# Antibody substitutions against a Streptomyces DUF4279 protein

The surface we are looking at is a set of β-strands and their neighbouring loops on a DUF4279 domain-containing protein from Streptomyces. It mixes small polar side chains with acidic groups and hydrophobic patches, and the binder covering it is an antibody Fv.

Target sequence: MSTSLVVSGQEVDSASLLAELRLAGSDDFSSAKGVDVCSGPGWATLSVDERHSASADEQAAELVALLTPRRPALDALRKAGRSVKVDVAGVAESGSKLALSPGVLAGLAELGLPVTFTTVRASGEDEEDPLAWLG

Starting design: VH: QVQLVQSGAEVKKPGASVKVSCKASGYTFTDNFMHWVRQAPGQGLEWMGYIYTDEGWAKYAQNFQDRVTMTRDTSISTAYMELSRLRSDDTAVYYCARDEDELISPFLAYWGQGTTVTVSS VL: DIVMSQSPSSLSASVGDRVTITCKSSQSRPFHHYGKDRFAWYQQKPGKSPKLLIYWADKRASGVPDRFSGSGSGTDFTLTISSLQPEDFATYYCQQSGDELTFGQGTKLEIK

Co-folded model of the target and the binder:
Amino acid sequence: MSTSLVVSGQEVDSASLLAELRLAGSDDFSSAKGVDVCSGPGWATLSVDERHSASADEQAAELVALLTPRRPALDALRKAGRSVKVDVAGVAESGSKLALSPGVLAGLAELGLPVTFTTVRASGEDEEDPLAWLG
Amino acid sequence: QVQLVQSGAEVKKPGASVKVSCKASGYTFTDNFMHWVRQAPGQGLEWMGYIYTDEGWAKYAQNFQDRVTMTRDTSISTAYMELSRLRSDDTAVYYCARDEDELISPFLAYWGQGTTVTVSS
Amino acid sequence: DIVMSQSPSSLSASVGDRVTITCKSSQSRPFHHYGKDRFAWYQQKPGKSPKLLIYWADKRASGVPDRFSGSGSGTDFTLTISSLQPEDFATYYCQQSGDELTFGQGTKLEIK
Repeated sequence: MSTSLVVSGQEVDSASLLAELRLAGSDDFSSAKGVDVCSGPGWATLSVDERHSASADEQAAELVALLTPRRPALDALRKAGRSVKVDVAGVAESGSKLALSPGVLAGLAELGLPVTFTTVRASGEDEEDPLAWLG
Repeated sequence: QVQLVQSGAEVKKPGASVKVSCKASGYTFTDNFMHWVRQAPGQGLEWMGYIYTDEGWAKYAQNFQDRVTMTRDTSISTAYMELSRLRSDDTAVYYCARDEDELISPFLAYWGQGTTVTVSS
Repeated sequence: DIVMSQSPSSLSASVGDRVTITCKSSQSRPFHHYGKDRFAWYQQKPGKSPKLLIYWADKRASGVPDRFSGSGSGTDFTLTISSLQPEDFATYYCQQSGDELTFGQGTKLEIK
């Protein structure tokens, strides 16, 4: 399970994300354990996973703590046409629960970060998309 | 059902440019990234870059940054790759390839038939 | 720069054999958000375009027979063909996704 800030748009990559958020070389990012940066076509992410924080709430709290002093940088990303959100990705097992505390929810709301939840299959065996019936 | 149909073979001299086309059908052209990959005779696959067909911006592999241009025309669902200042070692088959829909990661699920470009004096 | 190294470079085998091809990457490229490795295997027959076999390290692409399987994580990945068929004689490429896409040099699987 991991929780990520997802930034999308033209010319988004790992280095530009760290620079635009003023994370590169900062003391609080240097001391933030288990925050990883990665990018792909049209996106970059700051991720916290279960190896470093066990729950989605703790993972999101870490992101909120890093991003709160950087709210003007988030606003600048949006003004430049970037999409920003938080996504919680986890294994879809029966009886699994994801909980976010009021404090984390308030922090995400203050940052203007919508939250999405993505189910990820745990096994290597590929099956049809369980949502394929939606068209 | 997804089909990528590329333009025909080209023979070029060193110093020239080549523009390869890739016409897409069987899906919404603007939903995906289009990648370009080449393969020199007897060699492996070399990624050249991609274009986001909706907005038209591209990212190029470091080795091609100064010579490649990728464009598209959404009205005819066609992507283009242009390689300039050709050298003999640019002789290769050039493929267009579309990414997989499922996740935000580039795996090349659909491939064009390839376009042979020969650069010789 | 990422370097992808496949082993073996070429291989002779008979119909019915079990074949293992390995790929080592100089750098791990997990997608932390999904907890999956950004890794794929492709098959290419002479004169044909490559065909996606395996993605996310171990997920079979649509229409790929179950004799093909992928395994591994981090920097070490394996493609296994459990019982070779005549149509499986081809060249196989590994690929890792990152800021750029990087392919291995290929493994040519030939009939013995």

Every structure here, and every rise or fall in binding, comes from computation, with no measurement to back it up.

Antibody residues carry HC for the heavy chain or LC for the light chain, and residues without either label belong to the target. Numbering runs sequentially along each chain and follows no antibody scheme. Each mutant is built on, and compared with, the best design so far, which we call the working design.

## 1. LC K59I

We begin in CDR-L2 with LC K59I, and predicted binding is greatly improved. The lysine has no lasting partner, whereas isoleucine rests against target Arg121. Plausibly, this removes a positive charge near the arginine and offers a nonpolar surface to its aliphatic stem. This mutant becomes the working design.

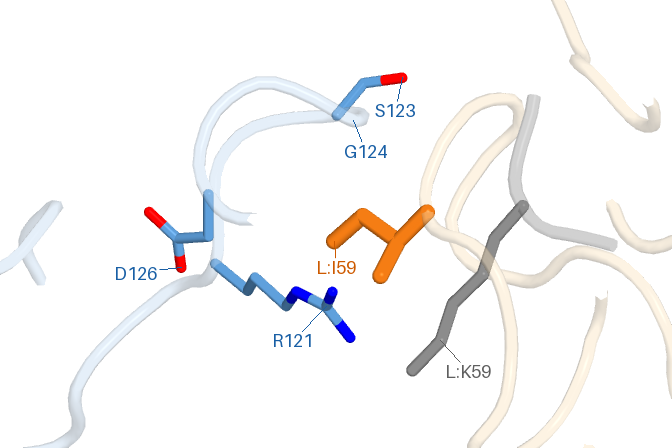
LC K59I, with the old side chain in gray, the new one in orange, and target Arg121, Ser123, Gly124 and Asp126 in blue. These views use one predicted model apiece and draw its polar contacts as dashes; the text follows the consensus of the predictions, so the two can differ.

## 2. HC Y50W and HC I104V

Together, HC Y50W and HC I104V are predicted to be very damaging. In CDR-H2, HC Tyr50 lies against Pro41 and hydrogen-bonds to the Gly42 backbone, while HC Ile104 in CDR-H3 meets Val6 and Trp43. The mutant cannot be placed reliably on the target, and we cannot divide the blame.

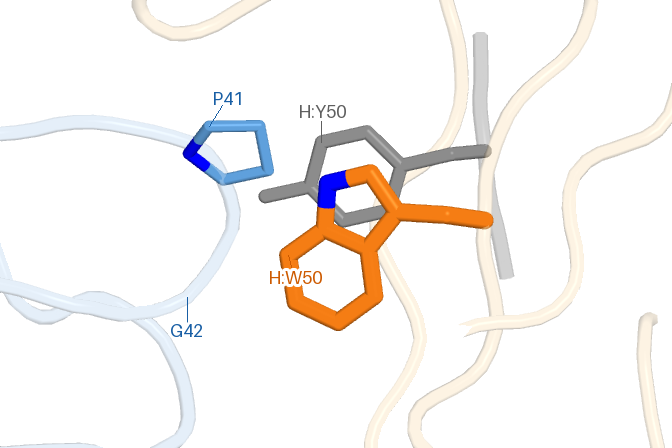
HC Y50W beside target Pro41 and Gly42.

## 3. LC H33Y and LC K36N

With LC H33Y and LC K36N in CDR-L1, the antibody is predicted to bind far more weakly. LC His33 hydrogen-bonds to Ser2, Ser4 and Asp87, but tyrosine only grazes this area. Asparagine loses the lysine's contact with Val120, and the antibody shifts, giving up packing at Trp43, Asp36 and Ser123.

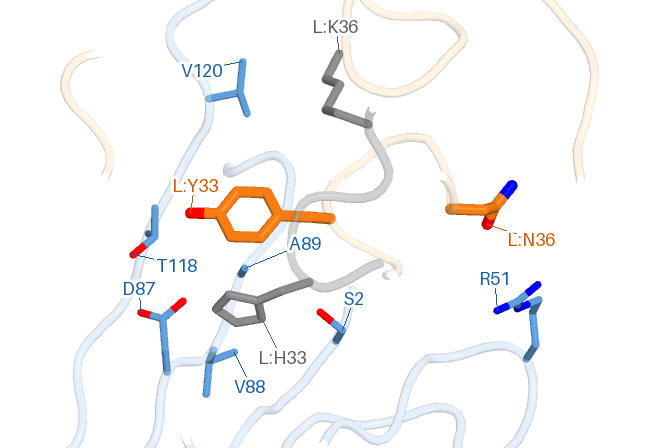
LC H33Y and LC K36N among target residues including Ser2, Asp87, Ala89 and Val120.

## 4. HC S105K

HC S105K, in CDR-H3, reduces predicted binding. Neither serine nor lysine holds a steady contact with the target here, so the contacts leave this result unexplained.

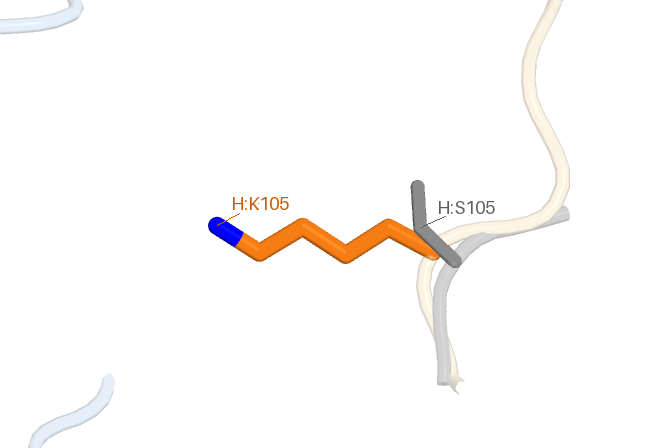
HC S105K, with no target residue near enough to draw.

## 5. LC H32S

LC H32S is predicted to be damaging. The histidine both leans on Asp36 and hydrogen-bonds to it, while serine merely brushes Ser2, Cys38 and Ser47. It is probably too short to reach the aspartate.

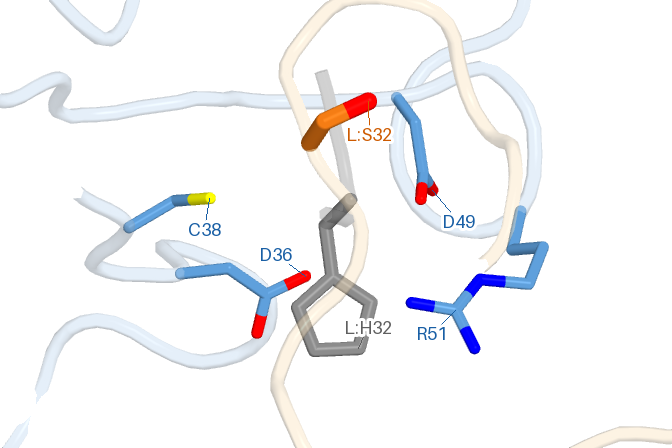
LC H32S near target Asp36, Cys38, Asp49 and Arg51.

## 6. LC Y34W and LC R60L

Combine LC Y34W with LC R60L, and predicted binding is sharply reduced. Tryptophan keeps the tyrosine's contacts with Thr118 and Val120 but loses Ala89. In CDR-L2, leucine drops the arginine's faint contacts with Gly124 and Glu127. These modest changes do not fully explain so large an effect.

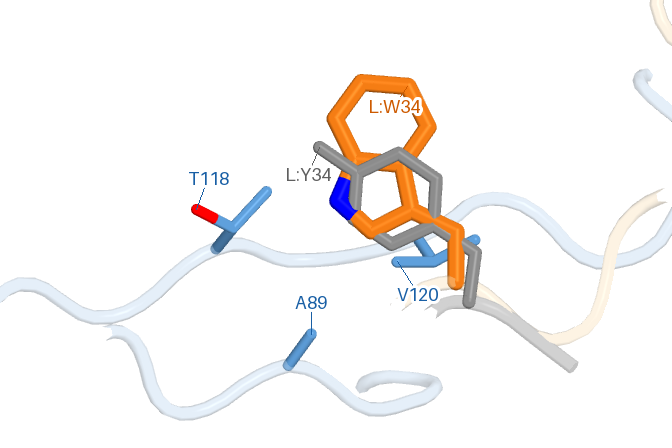
LC Y34W with target Ala89, Thr118 and Val120.

## 7. HC W57Y and LC H32S

The mutant carrying HC W57Y and LC H32S is predicted to bind much more weakly. Beforehand, HC Trp57 in CDR-H2 covers Gly9, Gln10 and Gly42, and LC His32 holds Asp36. Afterwards, no dependable binding arrangement emerges. Since LC H32S is unfavorable alone, we cannot pin this on the tyrosine.

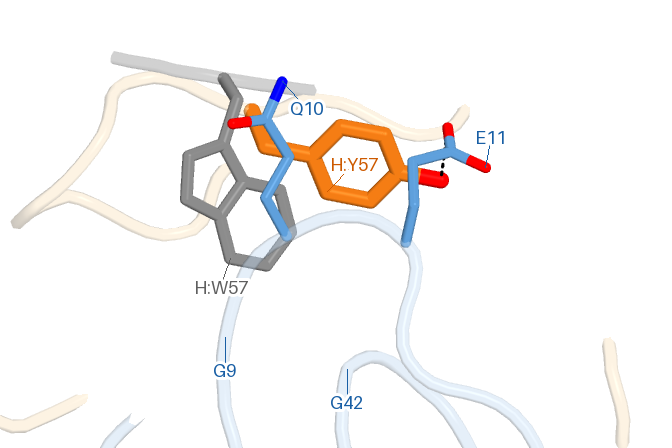
HC W57Y beside target Gly9, Gln10, Glu11 and Gly42.

## 8. HC W57Q and LC H33W

Pairing HC W57Q with LC H33W is predicted to be severely damaging. Glutamine removes the broad ring over Gly9, Gln10 and Gly42, and tryptophan may be too bulky for the histidine's polar site. Both ideas are tentative, because the mutant's position on the target is uncertain.

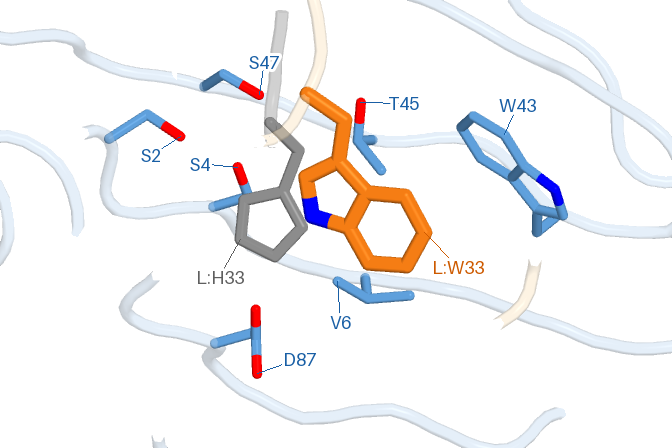
LC H33W among target residues including Ser2, Ser4, Trp43 and Asp87.

## 9. HC Y50D and HC I104T

With HC Y50D and HC I104T, predicted binding is greatly reduced. Aspartate hardly reaches Pro41 and loses the Gly42 hydrogen bond, while threonine keeps Trp43 but not Val6. The antibody moves, separating HC Phe33 from Pro41 and HC Trp57 from Gly42. This patch seems to prefer larger, less polar partners.

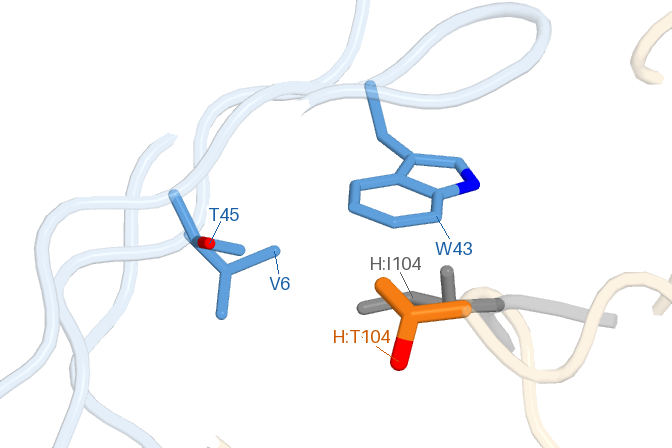
HC I104T with target Val6, Trp43 and Thr45.

## 10. LC H33N

LC H33N on its own leaves predicted binding much reduced. Asparagine can form hydrogen bonds, yet the mutant has no trustworthy modelled placement. The network with Ser2, Ser4 and Asp87 probably depends on the reach and shape of the histidine ring.

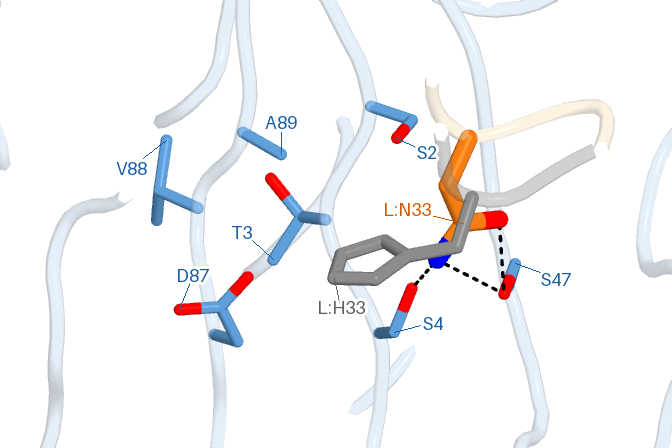
LC H33N near target residues including Ser2, Ser4, Asp87 and Ala89.

## 11. LC I59K and LC G98P

Next come LC I59K and LC G98P, together predicted to be highly damaging. The first undoes mutant 1, removing the isoleucine against Arg121. The second replaces a CDR-L3 glycine that skims Gly40, and proline could strain that loop. The resulting complex is too uncertain to read new contacts from.

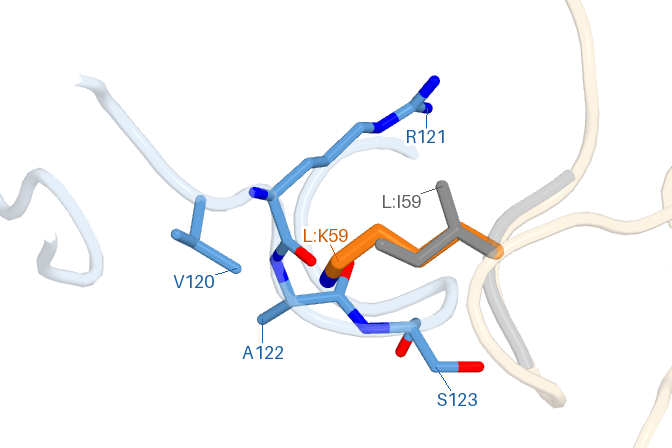
LC I59K, overlaid on the earlier design's pose, with target Val120, Arg121, Ala122 and Ser123.

## 12. LC F31M and LC R38I

LC F31M plus LC R38I, both in CDR-L1, reduces predicted binding. Phenylalanine spans Cys38, Trp43 and Thr45, whereas methionine only grazes Cys38. Isoleucine trades the arginine's hydrogen bond to the Ser39 backbone for packing against Cys38. The antibody shifts, and despite gains such as a salt bridge from HC Lys59 to Asp13, LC His33 loses hydrogen bonds to Ser2 and Ser4.

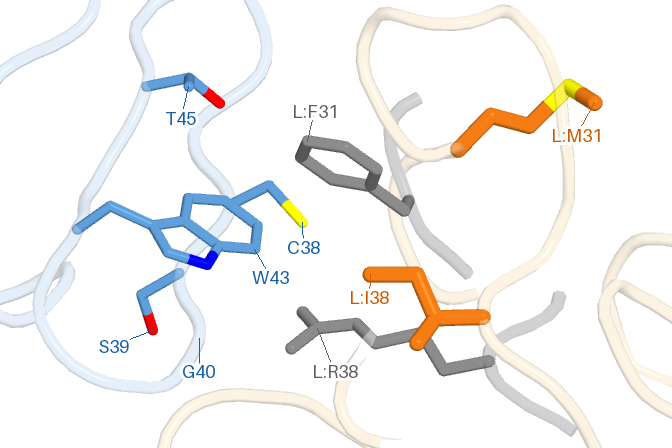
LC F31M and LC R38I with target Cys38, Ser39, Gly40, Trp43 and Thr45.

## 13. HC W57L

The HC W57L mutant is predicted to bind more weakly. Leucine meets Gln10 and Glu11, leaving the tryptophan's contacts with Gly9 and Gly42. HC Tyr52 picks up Gly9, but HC Phe33 loses Pro41. A flat ring may suit these loops better than a branched side chain.

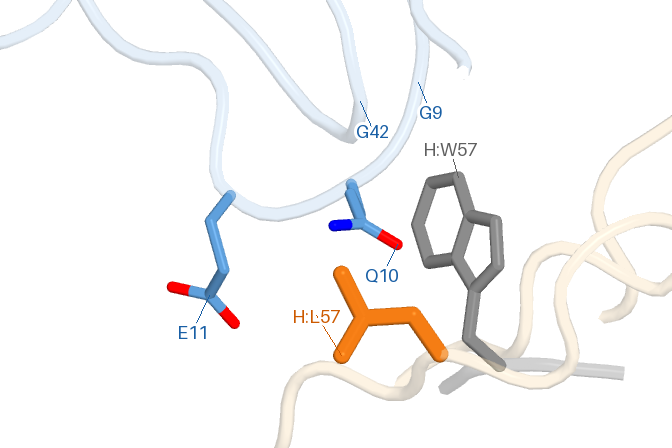
HC W57L beside target Gly9, Gln10, Glu11 and Gly42.

## 14. HC W57Y and LC R38L

With HC W57Y and LC R38L, predicted binding is essentially unchanged. Tyrosine contacts Gln10 and Glu11 but neither glycine, and leucine gives up the Ser39 hydrogen bond, just brushing Cys38. New contacts elsewhere, including a salt bridge from HC Glu102 to Arg121, may compensate. The working design remains mutant 1.

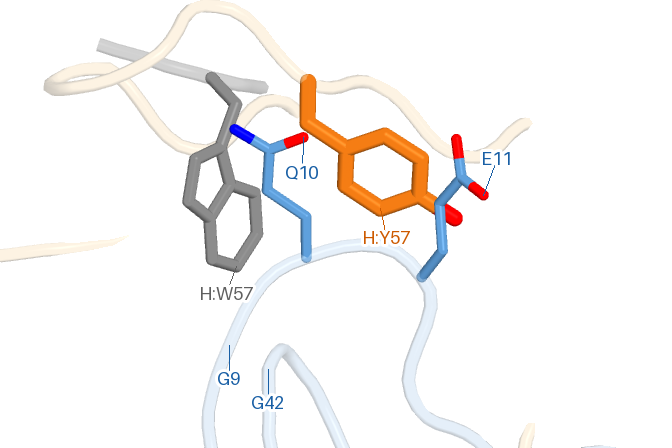
HC W57Y with target Gly9, Gln10, Glu11 and Gly42.

## 15. HC Y52M and LC P30Y

HC Y52M with LC P30Y is predicted to be advantageous. In CDR-H2, methionine settles against Gly9, where tyrosine has no stable contact. In CDR-L1, the new tyrosine loses the proline's slight touch on Cys38. HC Trp57 exchanges Gly9 and Gly42 for Glu11, the HC Ile104 backbone hydrogen-bonds to Trp43, and HC Pro106 meets Pro41. We cannot separate the two substitutions, and both carry forward.

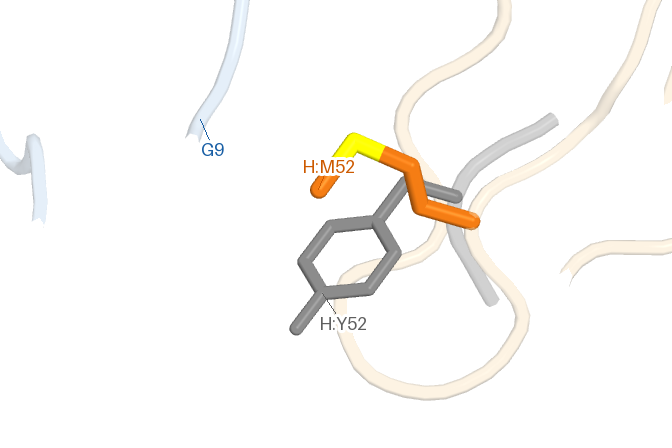
HC Y52M next to target Gly9.

## 16. HC S105K and LC R38L

Add HC S105K and LC R38L, and the antibody is predicted to bind more tightly. LC Arg38 by now only skims Cys38 and Ser39, whereas leucine sits against Trp43, which the new lysine lightly touches. HC Leu103 gains Lys85 and Asp87, and LC Arg29 hydrogen-bonds to the Ser39 backbone, though the recent gains at HC Ile104 and HC Pro106 disappear. HC S105K is unfavorable alone in mutant 4, so context probably matters. Both substitutions join the working design.

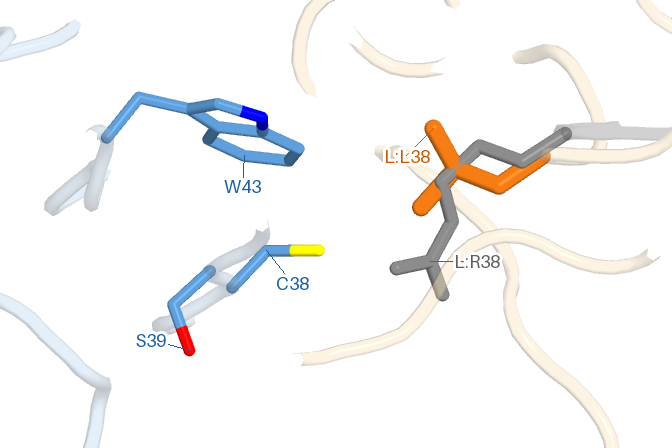
LC R38L with target Cys38, Ser39 and Trp43.

## 17. HC E55D and LC R60D

With HC E55D and LC R60D, predicted binding is improved. In CDR-H2, the glutamate scarcely touches Gly81, while the shorter aspartate hydrogen-bonds to Gln10. LC Asp60 loses the arginine's salt bridge to Asp126 and backbone hydrogen bond to Glu127, so the contacts only partly explain the gain. Both substitutions are kept.

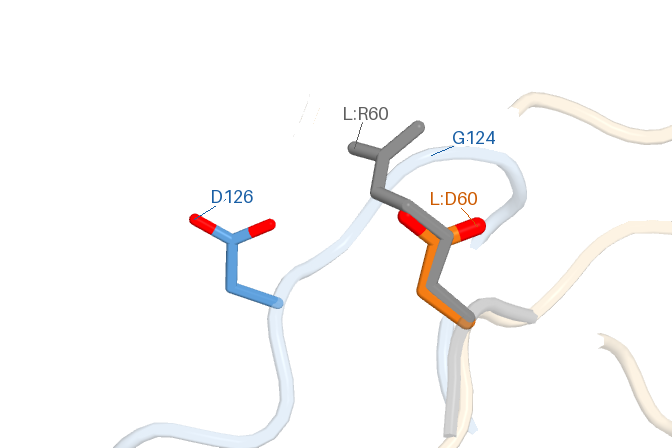
LC R60D near target Gly124 and Asp126.

## What this target wants from a binder

Mutant 17 is the best design overall, predicted to bind far more tightly than the start, with a confidently modelled interface. It carries HC Y52M, HC E55D, HC S105K, LC P30Y, LC R38L, LC K59I and LC R60D.

Final design: VH: QVQLVQSGAEVKKPGASVKVSCKASGYTFTDNFMHWVRQAPGQGLEWMGYIMTDDGWAKYAQNFQDRVTMTRDTSISTAYMELSRLRSDDTAVYYCARDEDELIKPFLAYWGQGTTVTVSS VL: DIVMSQSPSSLSASVGDRVTITCKSSQSRYFHHYGKDLFAWYQQKPGKSPKLLIYWADIDASGVPDRFSGSGSGTDFTLTISSLQPEDFATYYCQQSGDELTFGQGTKLEIK

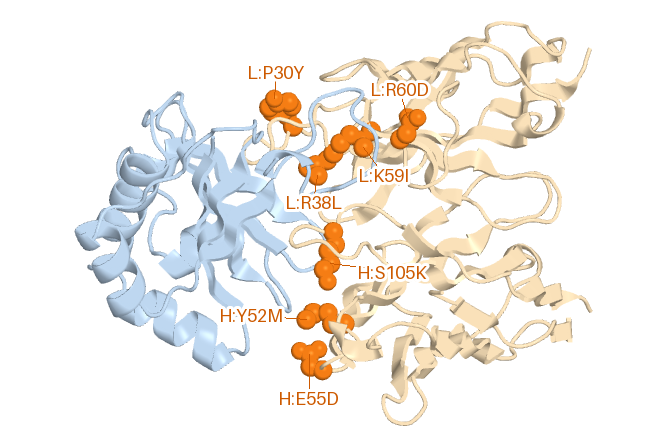
The final complex, with the target in pale blue, the antibody in pale orange, and side chains that differ from the start as orange spheres.

On the strands, the predictions favor a CDR-L1 rich in rings: LC His33 for Ser2, Ser4 and Asp87, and LC His32 for Asp36. Paired substitutions also suggest keeping LC Phe31 over Trp43 and LC Tyr34 over Ala89 and Val120.

Around Pro41 and Trp43, they favor aromatic or aliphatic partners in HC Tyr50, HC Ile104 and, in the final context, LC Leu38. Near Gln10, they favor an aromatic ring at HC position 57, accompanied by HC Met52 and HC Asp55, though neither companion is tested alone. Beside Arg121, they strongly prefer nonpolar LC Ile59 to lysine.

The predictions therefore advise against replacing either CDR-L1 histidine, putting small polar side chains on the hydrophobic patch, or returning a positive charge to LC position 59.